# Side-chain recognition between a minibinder and a Knr4/Smi1-like protein

The target is a Knr4/Smi1-like domain-containing protein from Thermoactinomycetaceae, and the sequence used here may represent a single domain of it.

Target sequence: MNDFSFLKKYVLPSEHVEAPPGQKHVFYPLNKREVEEAEQRLNRTFPKELREFYFQIGYGFLCNNQVSFTTRIMDLHSIADLILGEDFWEDYDLVDEIAERPHRFPFFELGNDSLIFLDLSQETSAGIHPVDYAGIIIADSIEEFVRKLDARENYYLFIEI

The site mixes aromatic and acidic side chains. Target residues Y28, Y59 and F61 lie on strands, while F88 and W89 sit in a helix alongside E90 and D91. Loops contribute E15, H16, E18, Y92 and D113. The binder is an 84-residue miniprotein that meets this surface with three helices.

Starting design: GSNSVKIEVEKVGDEFILRVDVGGRKVTYRSRIRLKLAFQLAELLGTNDEAQKNALKELYEAAKENKDAMKIYVFLARRIKAAQ

Folding the sequences together gives this model.
């Protein structure tokens, strides 16, 4: 079982609460019903480790005080809308790109329409998938990915090829 | 047209400011809490599906370079979805 407890101190009581100025990461909690409703909408379960992240932490923004652009674990319906090509997303090339590569599961958003994916075609252990940014594996799991971001807010830009 | 939407988001001091133009109707909302801005915008949009879609698109485009807009976008999207 993945251990995300190091992030629990950044989880707000609810969406009605603004984070203190300068808080490093900002997360909003999700309940089990919300996760299950999104899975019903998708007609599939979220990848195991992402599902665990939602249960232990929720969704939200990493390195909020360190970078000027968005870096976030996407909320449930943003992922669902994007995968299903619903709402305004039907006008975006990104929907087609995702549909063409179904082994890549979107879970993390960078600014400027950039996404980071789980590579579902690989397993680093049972039910655990590596993290893919721009075709490069940048972590062996979501836990490793968020620990690396916590240590260095832009580490994914400095991965040696 | 009457369903066109333009949105601007900024922070002034400890307040977030949401400026909205829906079909020429201009409204400004202010709050220290971004969720409240999303609720006010949802109320302005009502049940007008096209205006809702255009507002979400406009907010998402602003959100590419504005983290406050991204949070309002997420909250609006969740509010609209919950109302369906």
């Amino acid at each position: 079982m993945n251990d995300f407890s190091f992030l629990k101190k950044y989880v707000l009581p609810s969406e009605h609460v603004e984070a203190p100025p300068g808080q490093k990461h900002v997360f909003y909690p999700l309940n089990k019903r919300e996760v299950e409703e999104a899975e019903q909408r998708l007609n599939r379960t979220f990848p195991k480790e992402l599902r665990e992240f939602y249960f232990q932490i929720g969704y939200g923004f990493l390195c909020n005080n360190q970078v000027s652009f968005t870096t976030r674990i996407m909320d449930l319906h943003s992922i669902a809308d994007l995968i299903l090509g619903e709402d305004f997303w039907e006008d975006y090339d990104l929907v087609d790109e995702i549909a063409e590569r179904p082994h890549r599961f979107p879970f993390f958003e960078l600014g400027n329409d950039s996404l980071i994916f789980l590579d579902l075609s690989q397993e680093t252990s049972a039910g655990i998938h590596p993290v893919d940014y721009a075709g490069i594996i940048i972590a062996d799991s979501i836990e490793e990915f968020v620990r690396k971001l916590d240590a260095r807010e832009n580490y994914y830009l400095f991965i040696e090829i | 047209g009457s369903n066109s939407v333009k949105i601007e988001v900024e922070k002034v001091g400890d307040e977030f400011i949401l400026r909205v133009d829906v079909g020429g109707r201009k409204v400004t909302y202010r709050s220290r809490i971004r969720l409240k801005l999303a609720f006010q915008l949802a109320e302005l949009l009502g049940t007008n599906d096209e205006a809702q879609k255009n507002a979400l698109k406009e907010l998402y485009e602003a959100a590419k370079e504005n983290k406050d807009a991204m949070k309002i976008y997420v909250f609006l999207a969740r509010r609209i979805k919950a109302a369906q």

All structures and binding outcomes described here come from computation, and none has been measured. Each step mutates the current lead, initially the starting design, and is ranked against it.

## 1. Y73F

Binder Y73, in helix 3, rests against target F88. With phenylalanine in its place, the design ranks far lower, and the mutation is dropped. No reliable complex is predicted. The tyrosine has no evident hydrogen bond to the target, so its contacts do not explain why losing the hydroxyl costs so much in this sequence.

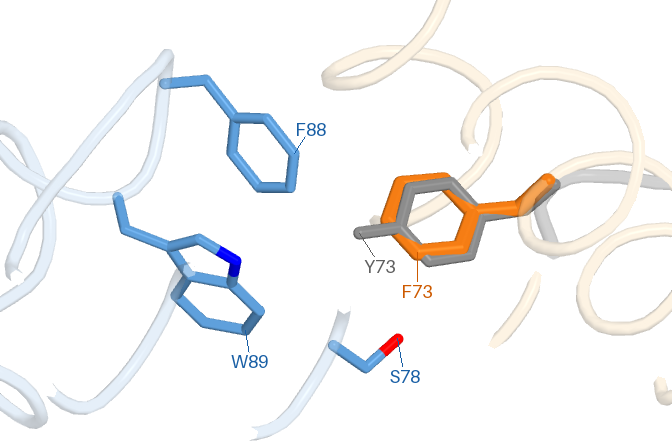
Y73F is overlaid on the earlier pose, with the old side chain in gray, the new one in orange, and target S78, F88 and W89 in blue. Dashes in these pictures mark polar contacts in a single prediction; the discussion ignores those that don't recur across predictions.

## 2. Y60I

In helix 2, binder Y60 nestles among target F88, W89, Y92 and E109, and hydrogen-bonds to E109. The isoleucine variant ranks far below the current lead, which stays in place. Its binding mode is uncertain. A short, branched side chain probably cannot replace a ring that both fits an aromatic cluster and carries a hydroxyl to a carboxylate.

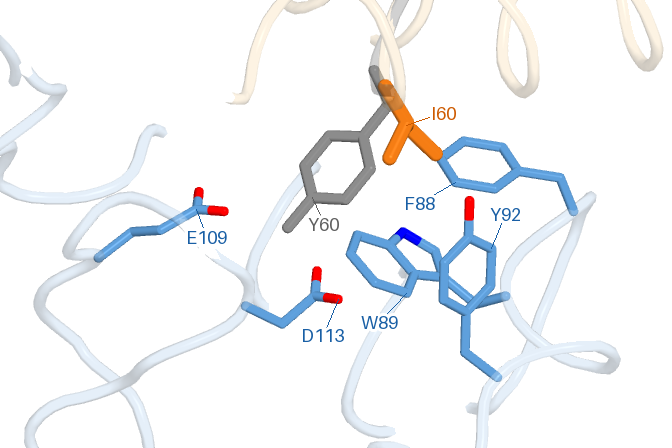
Y60I is laid onto the earlier pose among target F88, W89, Y92, E109 and D113.

## 3. K57T/E65D

Both mutations fall in binder helix 2. K57 lies along target F88 and Y92 and forms a salt bridge with D91, whereas E65 has no persistent partner on the target. The pair ranks much lower and is discarded, with no dependable pose to inspect. Loss of the lysine's reach and charge is a plausible cause, although aspartate may also weaken the helix.

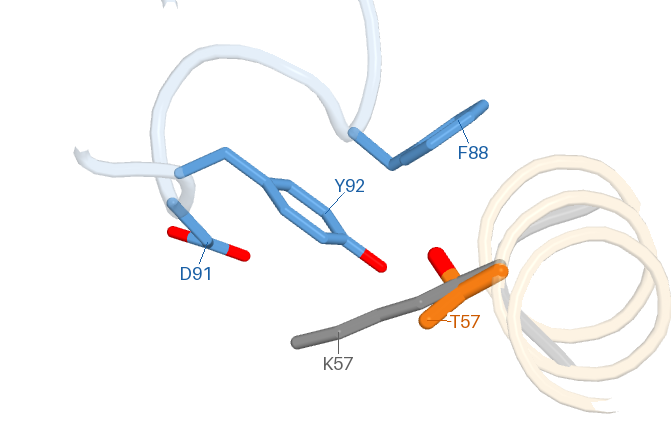
K57T is superimposed on the earlier pose beside target F88, D91 and Y92.

## 4. L35A

Binder L35, in helix 1, leans on target loop residues E15 and H16. Trimming it to alanine makes the design rank far higher, and this variant becomes the current lead.

A35 keeps the same partners. Elsewhere, binder Y60 gains a hydrogen bond to target D113, and binder K81 gains a salt bridge to target D87. The leucine may have been bulkier than this spot comfortably allows, so that a small, helix-favoring residue lets the whole binder settle better.

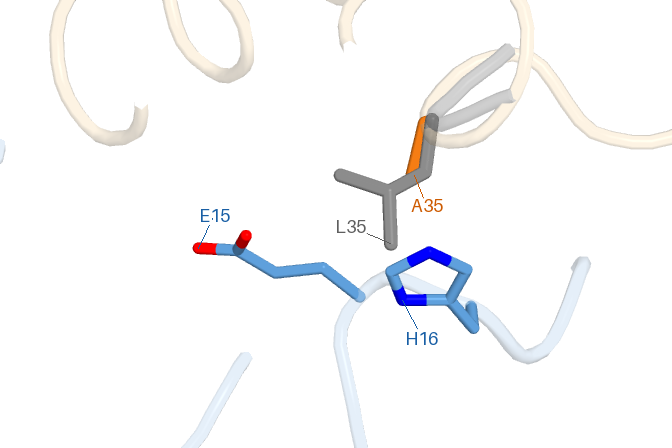
L35A is shown against target E15 and H16.

## 5. R32N/K71D

Binder R32, in a loop, only grazes target E18, while K71 in helix 3 lies against target F61. The double mutant ranks lower and is not kept.

N32 remains marginal. D71 still meets F61 and adds a hydrogen bond to target Y28. Binder R78 reaches target H77, but K81 loses its bridge to target D87. Both mutations make the binder more negative, which probably suits this acidic surface poorly, though their effects cannot be separated.

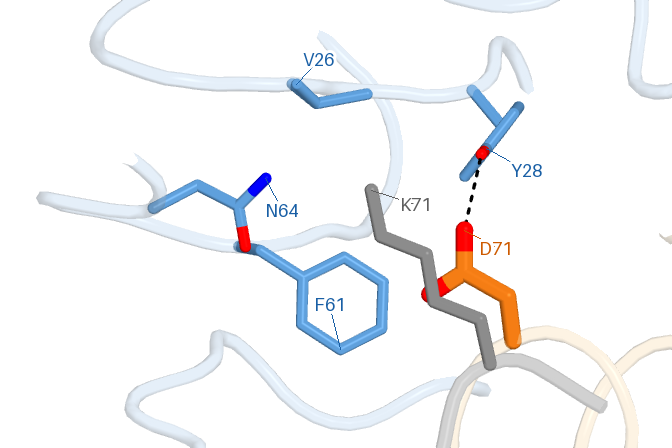
K71D appears with target V26, Y28, F61 and N64.

## 6. K57I

This step changes only binder K57, the lysine that touches target F88 and Y92 and pairs with D91. Isoleucine ranks far lower, leaving the current lead unchanged. The variant cannot be placed on the target with confidence. Hydrophobicity alone seems insufficient here: like threonine, isoleucine is uncharged and branches close to the backbone, a shape that helices accommodate less readily.

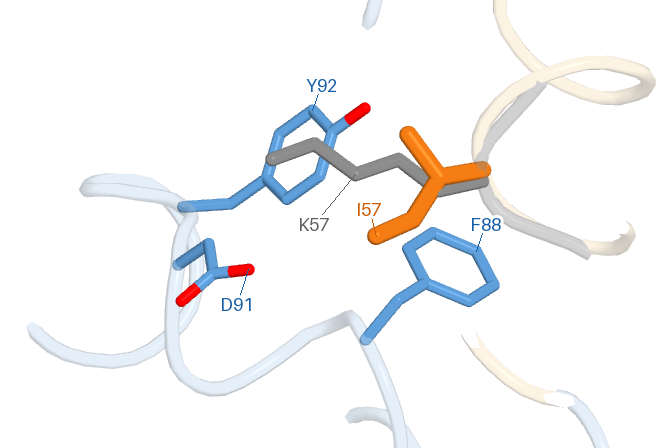
K57I is overlaid on the earlier pose near target F88, D91 and Y92.

## 7. A63H

Binder A63, in helix 2, makes only glancing contact with target T70. Histidine sends the design far down the ranking and is rejected. No convincing complex emerges. So faint a contact explains little, but the ring may crowd the binder's own helices or obstruct their approach to the target.

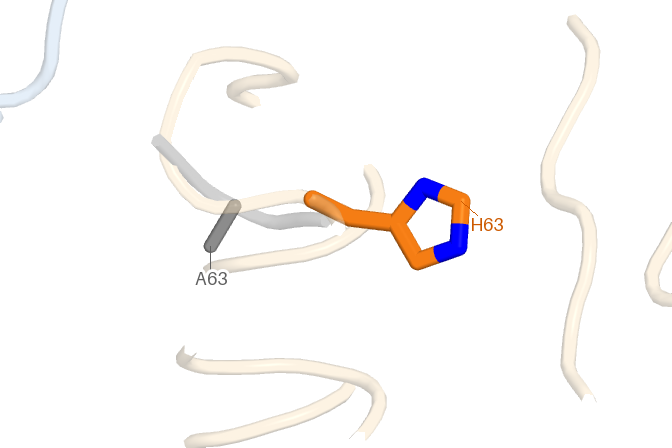
A63H is laid onto the earlier pose, with no target residue near enough to be drawn.

## 8. V74L

In the current lead, binder V74 of helix 3 sits against target Y59. The leucine variant ranks lower, so valine stays.

L74 touches target F61 and D75 as well as Y59. However, binder R78, a helical turn away, loses both its packing and its hydrogen bond with Y59, and bonds to the backbone of target P29. The larger side chain appears to gain its contacts at a neighbor's expense.

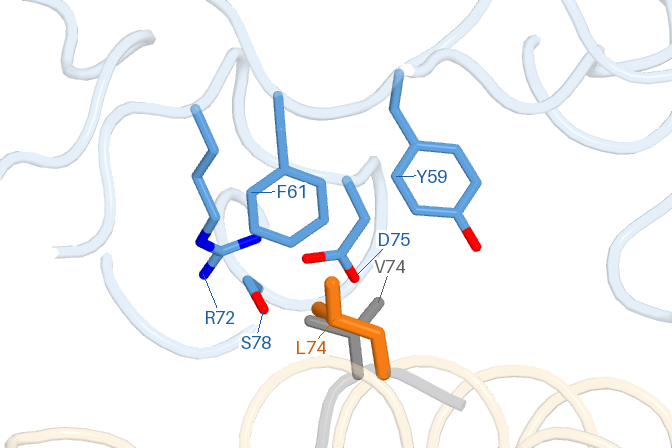
V74L is shown among target Y59, F61, R72, D75 and S78.

## 9. A63G

Here binder A63, which just brushes target T70, loses its methyl group. The ranking is essentially unchanged, and the current lead keeps alanine.

The G63 backbone hydrogen-bonds to T70, and binder K64 and K67 also gain contact with that residue. K64 adds packing against target D113, while binder Y60 loses its hydrogen bond there. A closer approach may be offset by that loss and by glycine's flexibility. Taken with histidine, this suggests that the position needs to be small.

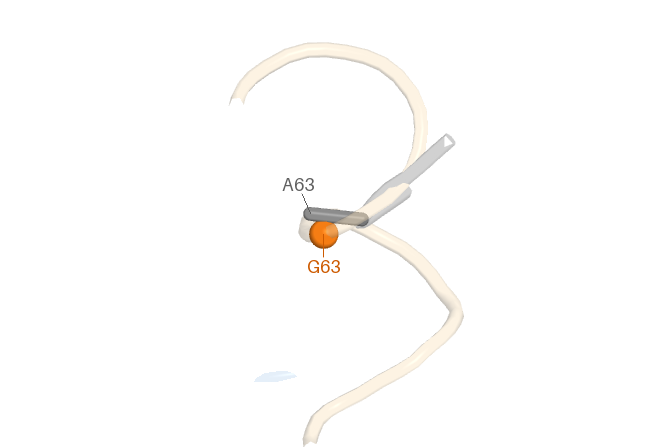
A63G is shown with no target residue close enough to be drawn.

## 10. K57R

Arginine now replaces binder K57 beside target F88, Y92 and its salt-bridge partner D91. The variant ranks about level with the current lead, and lysine is retained. R57 preserves the bridge and the F88 contact but lets go of Y92. A long, positively charged side chain seems to be what suits this position, and either residue supplies one.

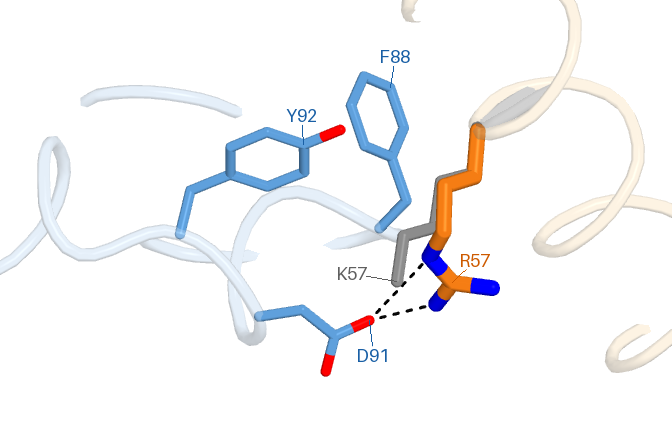
K57R appears beside target F88, D91 and Y92.

## 11. F75V/K81W

Both positions belong to binder helix 3. F75 rests on target E15 and Y28. K81 touches target H77 and bridges to D81 and D87, although it lies near the like charge of target R41. Together the mutations rank far lower, and neither is carried forward.

The binder shifts, and neither new residue holds a lasting contact. Binder I33, A35 and Y60 also part from target H16, E15 and Y92, respectively. Removing aromatic packing and salt bridges at once probably unseats helix 3, but the share of each mutation is unknown.

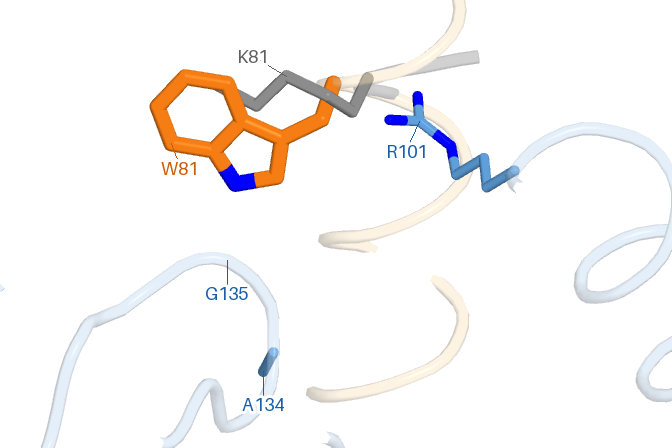
K81W is shown with the old binder laid onto the new pose, along with target R101, A134 and G135.

## 12. I33S/K57R

Binder I33, in the loop before helix 1, lies against target H16, and binder K57 engages target F88, D91 and Y92. This combination ranks much lower and is set aside. It yields no trustworthy pose. Because K57R alone is neutral, suspicion falls on I33S, which removes nonpolar surface that probably steadies the loop against the histidine ring.

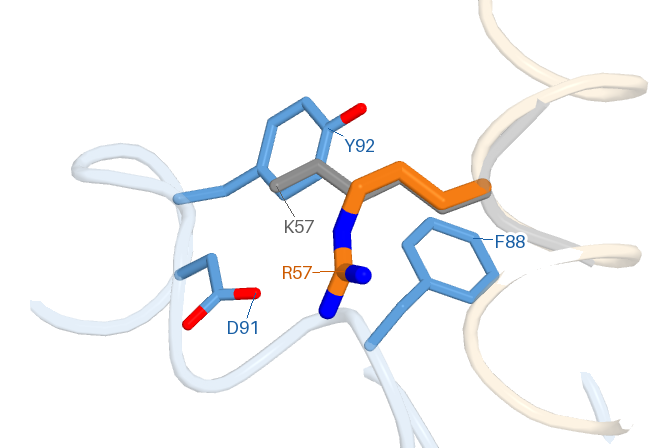
K57R from the double mutant is overlaid on the earlier pose with target F88, D91 and Y92.

## 13. L56I

Binder L56, in helix 2, presses against target F88. Its isomer isoleucine ranks far lower, and the current lead stands. The predicted placement is unreliable. Since size and hydrophobicity hardly change, shape is the likely issue: branching nearer the backbone may spoil the fit against the ring or within the binder itself.

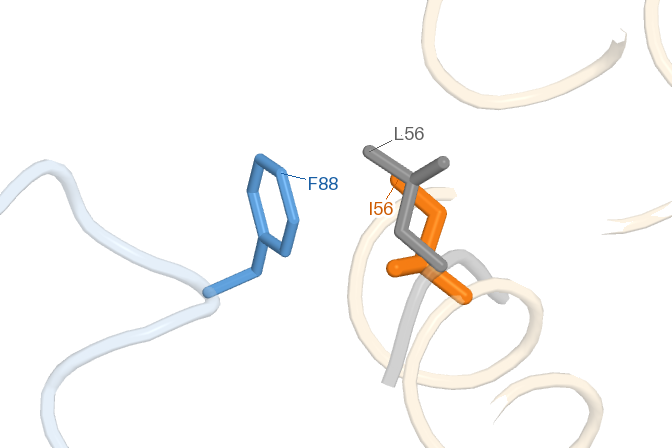
L56I is shown next to target F88.

## 14. K36E/Y73F

Binder K36, in helix 1, skims target H16, while Y73 in helix 3 contacts target F88. The pair ranks higher and joins L35A in the current lead.

E36 stays peripheral, and F73 keeps the F88 contact. Binder R78 gains a salt bridge to target D75, and target F61 gains contact with binder V74 while losing binder M70. A small adjustment of helix 3 may underlie the gain. Y73F alone ranks far lower in step 1, so its effect appears to depend on L35A, K36E or both. Neither new mutation can be credited separately.

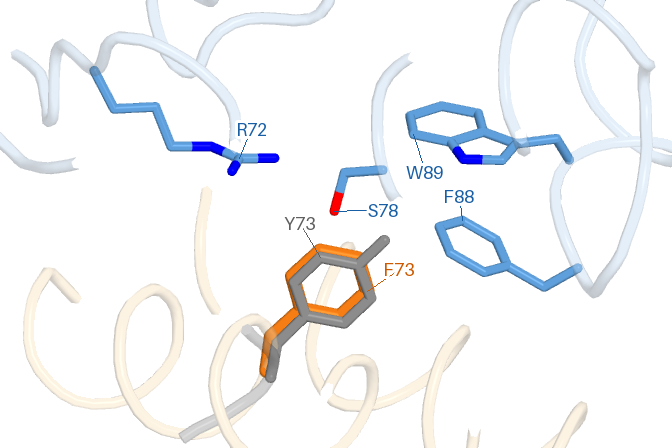
Y73F appears with target R72, S78, F88 and W89.

## 15. R34M/K64A

Binder R34, in helix 1, holds target E18 through a salt bridge and a backbone hydrogen bond. Binder K64, in helix 2, pairs with target D113. Replacing both leaves the rank about the same, and the mutations are not adopted.

M34 has no stable contact, and A64 only grazes target N112. Binder R32 and I33 take over at E18, with R32 supplying a salt bridge that may compensate. Binder A35, K57 and V74 lose their links to target H16, D91 and Y59, respectively. The value of K57 therefore probably goes beyond that particular salt bridge.

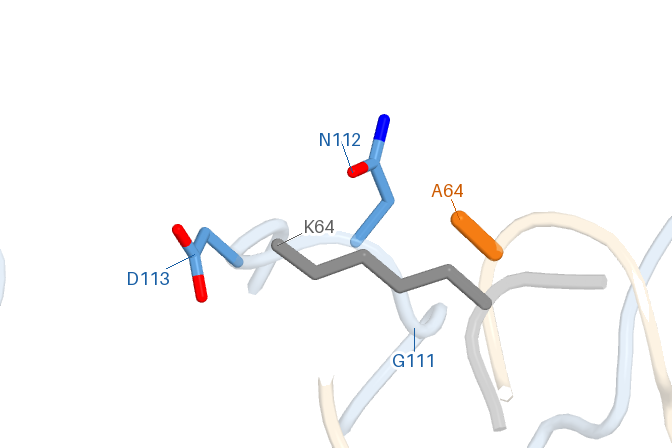
K64A is shown near target G111, N112 and D113.

## 16. K71P

Binder K71 meets target F61 from within helix 3. With proline here the design ranks far lower, and the mutation is dropped. The binder adopts a different pose, in which P71 touches target A134. Proline lacks the backbone amide hydrogen used in helical bonding, so it probably distorts a helix that carries much of the interface.

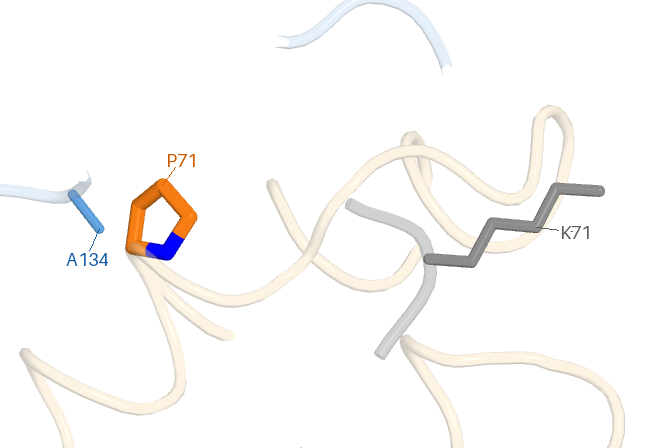
K71P is shown by target A134, with the old binder laid onto the new pose.

## What the target wants from a binder

The best design overall comes from step 14. It carries L35A/K36E/Y73F, ranks far higher than the start, and has a confidently predicted interface.

Final design: GSNSVKIEVEKVGDEFILRVDVGGRKVTYRSRIRAELAFQLAELLGTNDEAQKNALKELYEAAKENKDAMKIFVFLARRIKAAQ

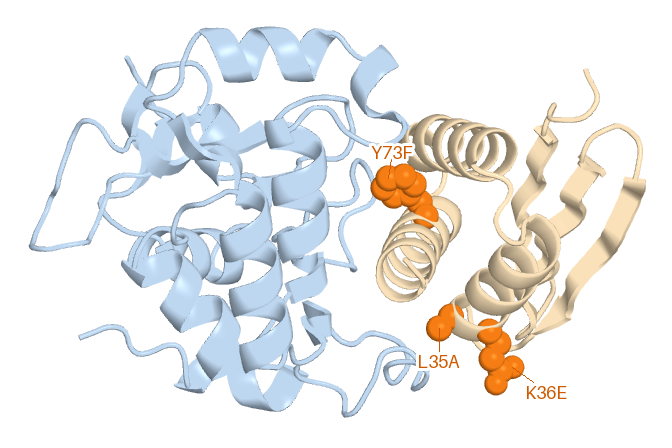
The final complex shows the target in pale blue and the binder in pale orange, with the L35A/K36E/Y73F side chains as orange spheres.

The predictions favor closely fitted nonpolar packing around target F88. The binder supplies leucine at 56, an aromatic ring at 73 whose preferred form depends on the surrounding sequence, and tyrosine at 60, which also hydrogen-bonds to target E109 and D113. At target H16, the preference is for a hydrophobic residue at binder position 33 and a small one at 35. Over the target's strands, valine is favored over leucine at binder position 74, and the best design retains F75 against target Y28.

Long, positive side chains complement the surrounding acids. Binder position 57 accepts lysine or arginine near target D91. In the final model, binder K53 pairs with target E90 and D91, R78 with target E15, E34 and D75, and K81 with target D81, although none of these three is mutated alone. The charges at binder positions 34 and 64 appear more dispensable.

The predictions disfavor isoleucine at binder positions 56, 57 and 60, bulk at 63, and proline at 71. They also weigh against the paired changes R32N/K71D and F75V/K81W, and against added bulk that pulls a neighboring side chain away from its partner.